# Reshaping a nanobody's interface with a DUF1801 protein

The target is a bacterial DUF1801 domain-containing protein: MTSDPGTVDEYIAAAPQHARTILQEIRQVVRAAAPDAEEVISYKMPTLKQHGVLIHYGAFKHHIGVFPPVAGDATLERALEPYAGPKGNLRFPMDRPIPLSLVRRIVKLRLEQNIARASEKSSRSKRKTSGRGIL

The binder is a nanobody that starts as: QVQLVETGGGLVQPGGSLKLSCAASGSIFRIIIAGWYRQAPGKQRELVATMFDDGATFSEDSVKGRFTISRDNAKNTVYLQMNSLKPEDTAVYYCNALLGGDGAQEYWGQGTQVTVSS

A model of the two together, with the target as the first chain:
Amino acid sequence: MTSDPGTVDEYIAAAPQHARTILQEIRQVVRAAAPDAEEVISYKMPTLKQHGVLIHYGAFKHHIGVFPPVAGDATLERALEPYAGPKGNLRFPMDRPIPLSLVRRIVKLRLEQNIARASEKSSRSKRKTSGRGIL
Amino acid sequence: QVQLVETGGGLVQPGGSLKLSCAASGSIFRIIIAGWYRQAPGKQRELVATMFDDGATFSEDSVKGRFTISRDNAKNTVYLQMNSLKPEDTAVYYCNALLGGDGAQEYWGQGTQVTVSS
Repeated sequence: MTSDPGTVDEYIAAAPQHARTILQEIRQVVRAAAPDAEEVISYKMPTLKQHGVLIHYGAFKHHIGVFPPVAGDATLERALEPYAGPKGNLRFPMDRPIPLSLVRRIVKLRLEQNIARASEKSSRSKRKTSGRGIL
Repeated sequence: QVQLVETGGGLVQPGGSLKLSCAASGSIFRIIIAGWYRQAPGKQRELVATMFDDGATFSEDSVKGRFTISRDNAKNTVYLQMNSLKPEDTAVYYCNALLGGDGAQEYWGQGTQVTVSS
């Protein structure tokens, strides 16, 4: 991986100077919101995973991009509307404070959703394997 | 139910070209991020190219200028145009995509073999 950062530390170290502090702040917030999540690089961006993707975040020329779009919480979706592109992908301009409280809420919501999805899948697997109905 | 299906691999001579396709079947949700990865025998899987839904793309230095990622939104399909192929490009190529909708999910294809040999 001669041109790819292999770790989030390497990604941030290679980022433009103006983005480094912003990325460190976001990293602290997302790790605190999901302390058991795996931190990796995916799509050349810092990524947290726990039972699936929680968040991708990365520095673009003028903004921090955050993926995937948020669904399943109308209040959070409304708060995020000023940052959402046409398809819901989030862009936080770097020339303004990053709304770190919203970033924290995104991660917590995705963690809840991923845990719920994983629990439903596990319950279905147990019923199928045991031959007993579980209600 | 959603599947990513890669096509377009095969055997090609050095200097040749191939166009890989990755179709997201079984889903009406659009591709938010798409990536092409490759894995050569005995090596780790590596990212080759990335495309975001706003059209931004990135390519790895080893393929920059030779490989181009693109898409056709009407077909929900992502492509990798590979030109000036070299023996070191020989690998299994995997499509990866983050699809939209409720609880947006990451999917992987099964891969398509590309062999560059004289």

Numbering runs sequentially along each chain, not by an antibody scheme. Nothing here is measured in a lab: the structures are predicted, and each effect is called from how a model scores the interface.

The target's site combines nonpolar side chains (Y43, M45, F60, F67, P68 and P69) with basic ones (K44, K49, K87, R91, R110 and R117). The nanobody meets it with some framework residues and all three binding loops, CDR1, CDR2 and CDR3. Each mutant is built on and compared with the working design, the best one so far.

## CDR1 and CDR2 around target K87

The first mutant changes R to G at position 30, and it scores below the starting design. Binder R30 lies against target K87 and hydrogen-bonds to its backbone, despite their like charges. With glycine, the binder cannot be placed with confidence. Losing those contacts, or loosening CDR1, may cost more than relieving the repulsion gains, and R30 stays.

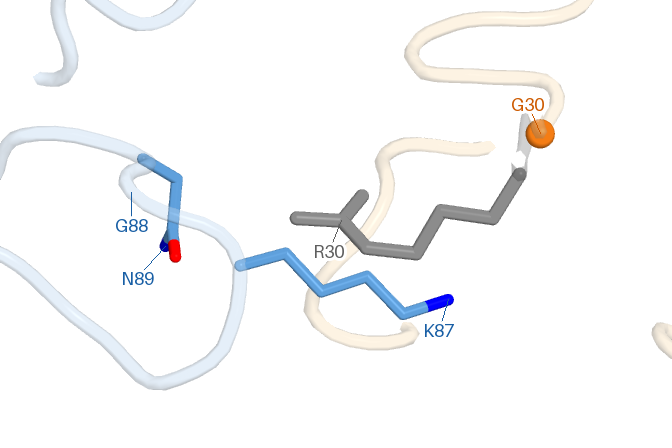
R to G at position 30 beside target K87, G88 and N89, with the old side chain gray, the new residue orange and the target blue. Here and below, any dashes link polar atoms that lie close in one sampled model; the text counts only contacts that most of the models share.

Next come two CDR2 substitutions together, D to N at position 53 and F to M at position 58. The predicted effect is positive. Binder N53 keeps the aspartate's hydrogen bond to target N89, and also rests on target K87 and bonds to its backbone, perhaps because an amide can donate a hydrogen bond where a carboxylate cannot. Position 58 gives up packing on target F60 and only grazes target Y43. Neither substitution can be credited alone, and both enter the working design.

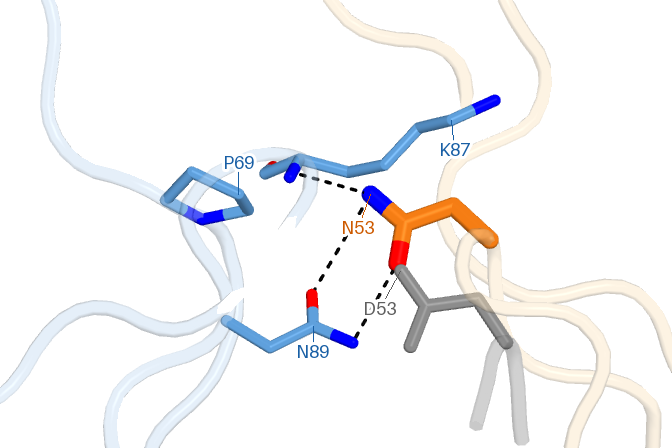
D to N at position 53, with target P69, K87 and N89.

## CDR3 beside the target helix

Changing G to S at position 103 scores about level with the working design. The glycine's backbone hydrogen-bonds to target R117, and serine bonds to the same residue. This looks like an even exchange, and the substitution is not kept.

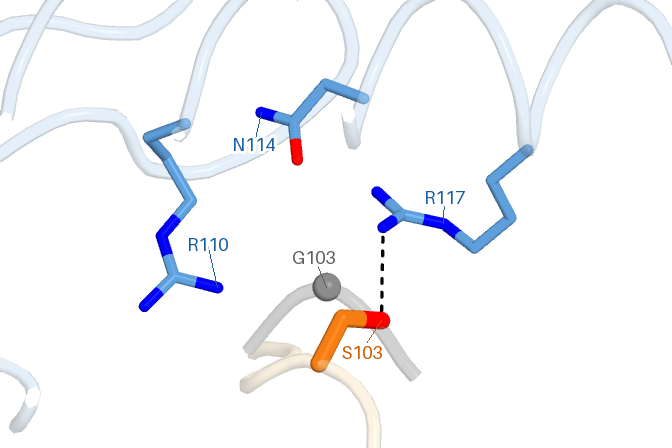
G to S at position 103, with target R110, N114 and R117.

With G to E at position 103, the mutant scores above the working design. The bond to target R117 goes, and glutamate finds no steady partner. Elsewhere, binder Q105 gains a hydrogen bond to target N114, while binder L98 and F52 pick up packing on target Y43 and M45, respectively. A negative charge may suit the neighborhood of target R110 and R117, or the loop may settle better without glycine. E103 is carried forward.

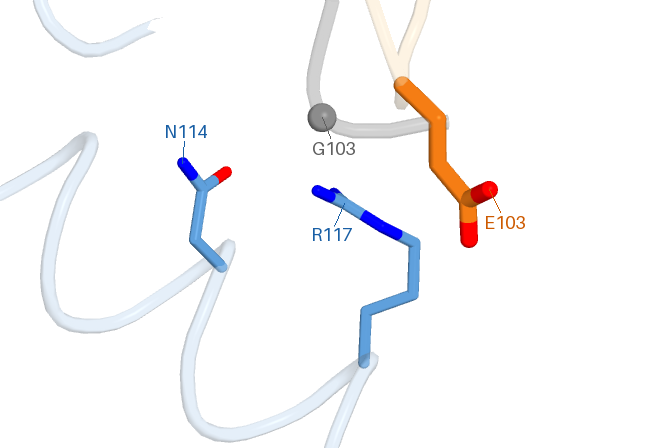
G to E at position 103, with target N114 and R117.

## The aromatic patch and its borders

In CDR1, I to L at position 33 has a negative predicted effect. Leucine keeps isoleucine's contacts with target Y43 and F67 and adds target H56. However, binder L98 loses its packing and backbone hydrogen bond to target Y43, and binder Q105 loses its bond to target N114. Moving a side chain's branch point seems to disturb the neighboring CDR3, so I33 stays.

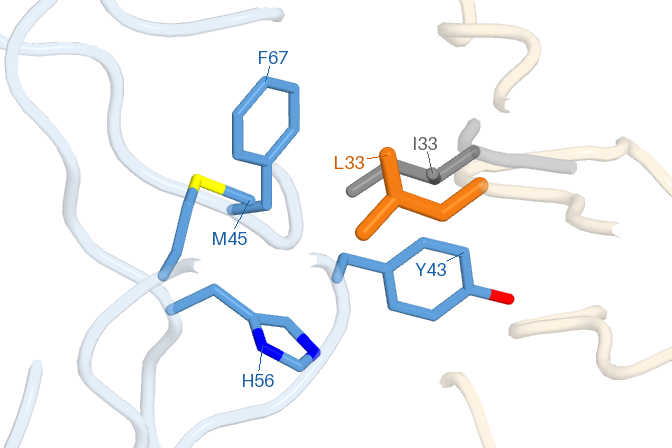
I to L at position 33, with target Y43, M45, H56 and F67.

A mutant pairing N to S at position 53 with Q to L at position 105 scores far below the working design. Serine still contacts target K87 and N89 but loses the bond to the K87 backbone. Binder Q105 packs against target G52 and R117 and hydrogen-bonds to target N114 and the V53 backbone, whereas leucine merely brushes R117. The lost glutamine bonds are a plausible cause, though this pair cannot separate the two substitutions. Both are dropped.

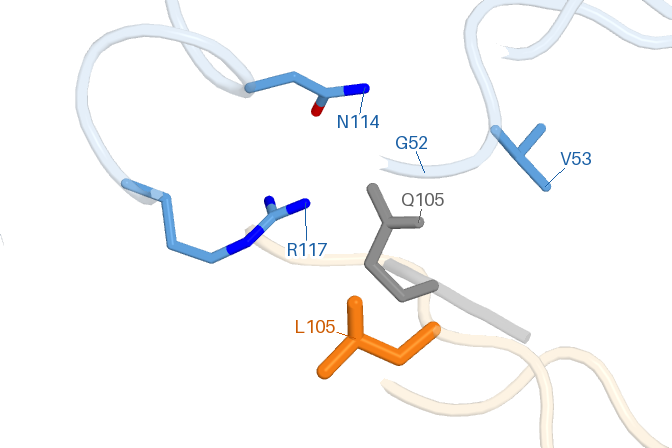
Q to L at position 105, with target G52, V53, N114 and R117.

For E to W at position 103, the predicted effect is negative. Tryptophan lies against target Q113 and R117, where glutamate has no lasting contact. Yet binder Q105 loses its bond to target N114, and binder L98 its packing on target Y43. Both contacts arrived with glutamate, which suggests that this position matters through its charge or its influence on the loop. E103 remains.

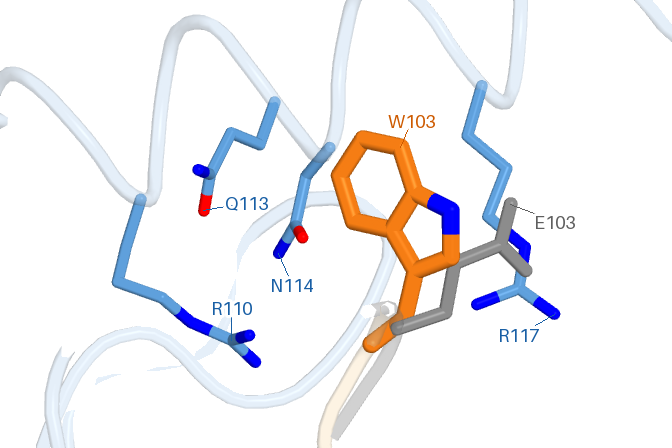
E to W at position 103, with target R110, Q113, N114 and R117.

Changing I to M at position 33 scores below the working design. Like leucine, methionine reaches target H56 as well as Y43 and F67. Other contacts shift: binder G35 and Y37 gain hydrogen bonds to target Y43 while binder L98 loses its own, and binder I32 leaves target P69. Isoleucine is retained, and its compact, beta-branched shape may fit here with the least disturbance.

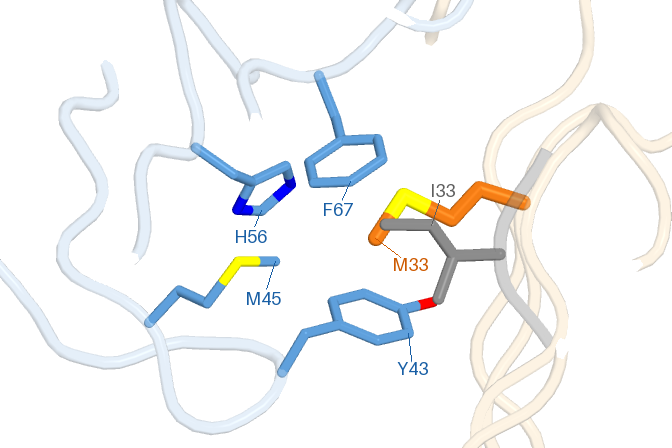
I to M at position 33, with target Y43, M45, H56 and F67.

In CDR3, L to I at position 98 has a large negative predicted effect. Leucine touches target Y43 and P68, and its backbone hydrogen-bonds to Y43. Isoleucine keeps only the Y43 packing, and the bond from binder Q105 to target N114 also disappears. The two side chains are equal in size, so branching close to the backbone is the likely problem. L98 stays.

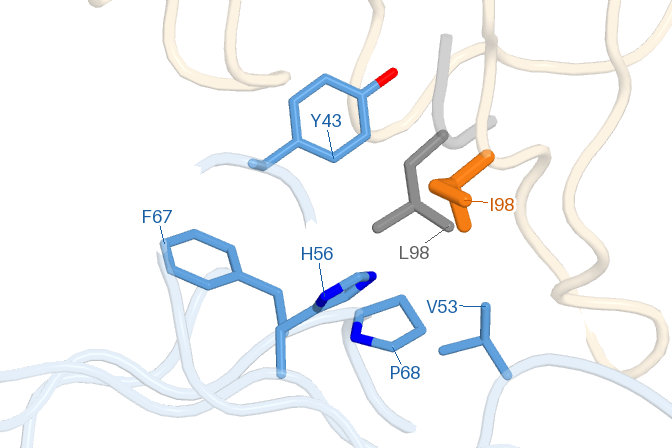
L to I at position 98, with target Y43, V53, H56, F67 and P68.

## CDR2 against target F60

The mutant with F to I at position 52 scores above the working design. Phenylalanine contacts target M45, F60 and F67, and isoleucine keeps only the latter two. Binder M58 now rests on target K44, while binder N53 loses its bond to the target K87 backbone. These contacts do not clearly explain the gain, though a smaller nonpolar group may seat more easily. I52 joins the working design.

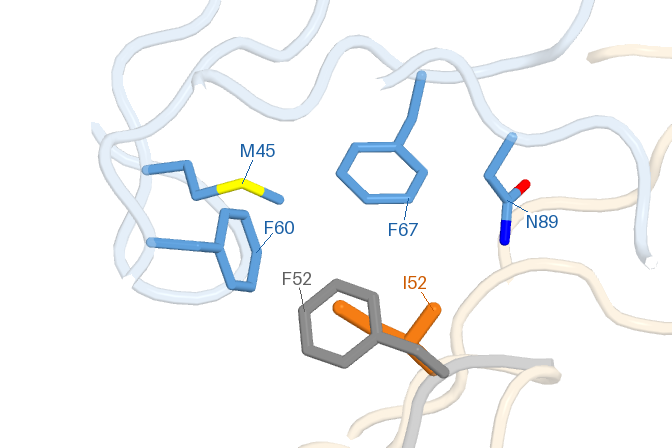
F to I at position 52, with target M45, F60, F67 and N89.

The predicted effect of A to T at position 56 is neutral. Alanine makes no stable target contact, and threonine only skims target F60. The position appears to lie at the edge of the interface, and alanine is kept.

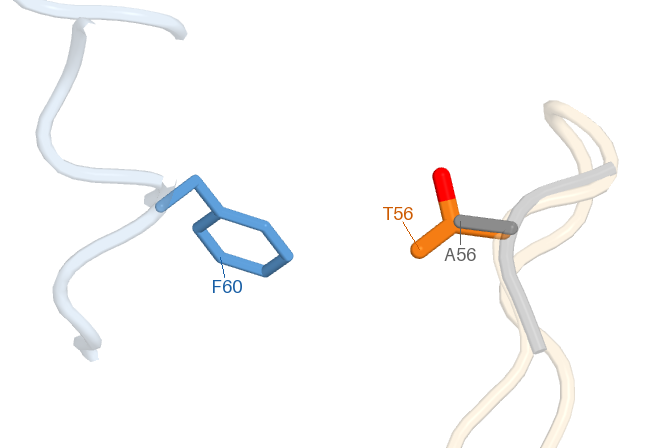
A to T at position 56, with target F60.

## Polar contacts at target V53, N114 and N89

On its own, Q to L at position 105 scores far below the working design. Glutamine sits against target G52 and hydrogen-bonds to target N114 and the V53 backbone. Leucine trades all of this for packing on target R117. With the substitution isolated, the result suggests that the amide anchors CDR3 in a way a nonpolar side chain cannot. Q105 stays.

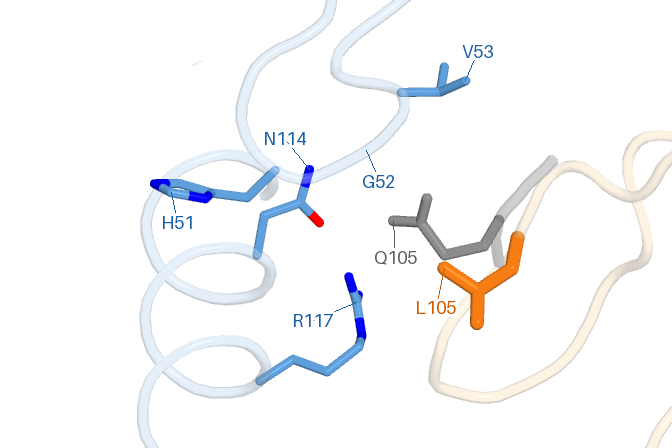
Q to L at position 105, with target H51, G52, V53, N114 and R117.

Combining N to S at position 53 with Q to Y at position 105 gives a strongly negative predicted effect. The original amides hydrogen-bond to target N89, V53 and N114, but the mutant has no reliable placement from which to read new contacts. Tyrosine may be too bulky and rigid to stand in for glutamine, although serine could contribute too. Neither is adopted.

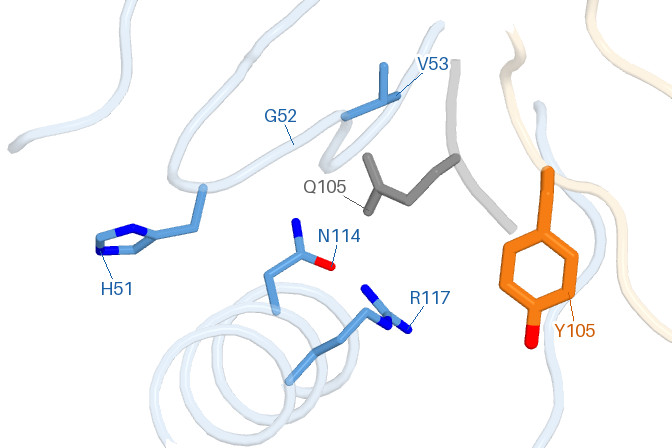
Q to Y at position 105, with target H51, G52, V53, N114 and R117.

## Around target Y43, K49 and F67

In CDR1, A to S at position 34 scores on a par with the working design. Alanine's faint contact with target Y43 goes, and binder E106 gains a hydrogen bond to that tyrosine. Either small residue seems tolerable here, and alanine remains.

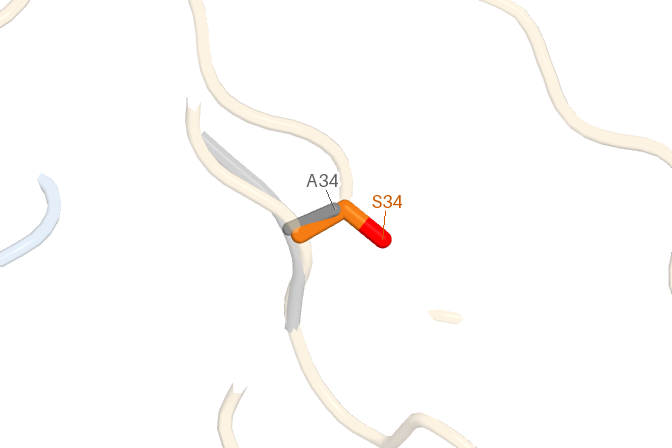
A to S at position 34, with no target residue near enough to draw.

Together, I to R at position 52 and E to Y at position 106 score far below the working design. Binder I52 normally lies on target F60 and F67, and binder E106 forms a salt bridge with target K49. No trustworthy arrangement emerges for the mutant. Putting a charge on a nonpolar patch or removing the salt bridge could each be responsible, and both substitutions are discarded.

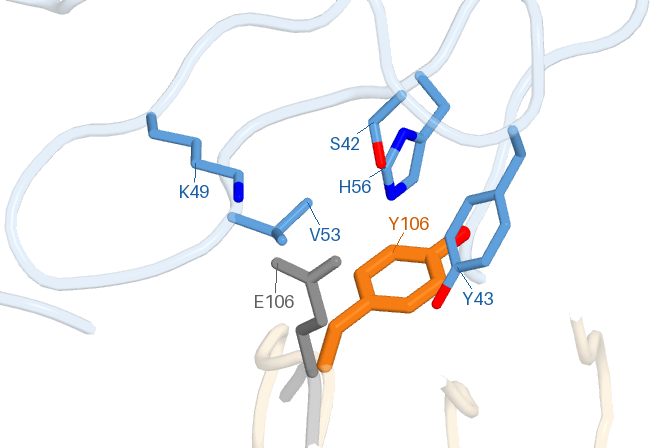
E to Y at position 106, laid onto the working design's pose, with target S42, Y43, K49, V53 and H56.

For I to T at position 52, the predicted effect is large and negative. Threonine keeps contact with target F67 but loses target F60, and binder Q105 comes away from target G52. Threonine shares isoleucine's branching but is shorter and polar. As phenylalanine also trails isoleucine, this spot seems to prefer a medium-sized, fully nonpolar side chain. I52 is kept.

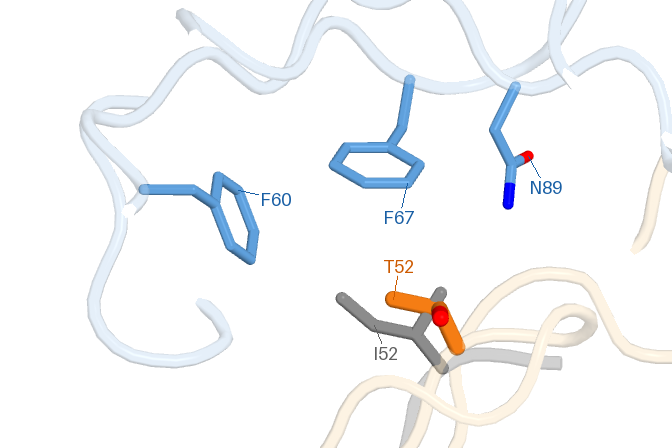
I to T at position 52, with target F60, F67 and N89.

## The whole interface

The best design overall carries F to I at position 52, D to N at position 53, F to M at position 58 and G to E at position 103. It scores far above the start, and its interface is predicted with moderate confidence.

Its sequence is: QVQLVETGGGLVQPGGSLKLSCAASGSIFRIIIAGWYRQAPGKQRELVATMINDGATMSEDSVKGRFTISRDNAKNTVYLQMNSLKPEDTAVYYCNALLGGDEAQEYWGQGTQVTVSS

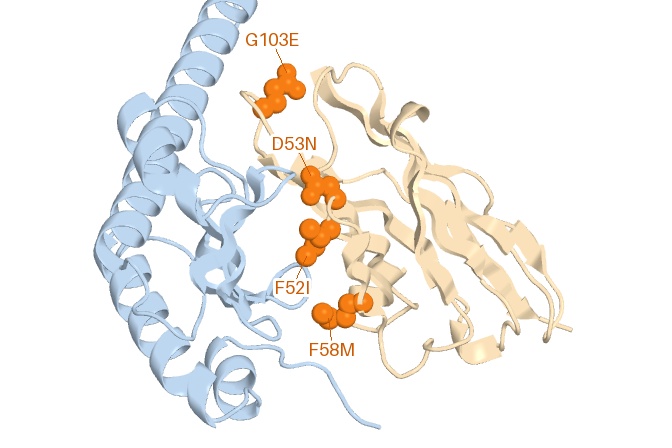
The final complex, with the target pale blue, the binder pale orange and the side chains that differ from the start as orange spheres.

Against this target, the predictions favor precisely shaped aliphatic side chains on the aromatic patch: binder I33 on target Y43 and F67, binder I52 on target F60 and F67, and binder L98 among target Y43, H56, F67 and P68. Beside that patch, they favor glutamine at position 105, hydrogen-bonded to target N114 and the V53 backbone, and glutamate at position 103 near the basic helix. Binder N53 and M58 are favored as a pair. The modelled salt bridges from binder D54 to target R91 and from binder E106 to target K49 persist, though neither is tested alone.

The predictions disfavor glycine at position 30, a small polar residue at 52, leucine at 105, and even conservative changes of shape at 33 and 98. They also argue against adding a local contact, as with tryptophan at 103, at the expense of CDR3's existing hold on target Y43 and N114.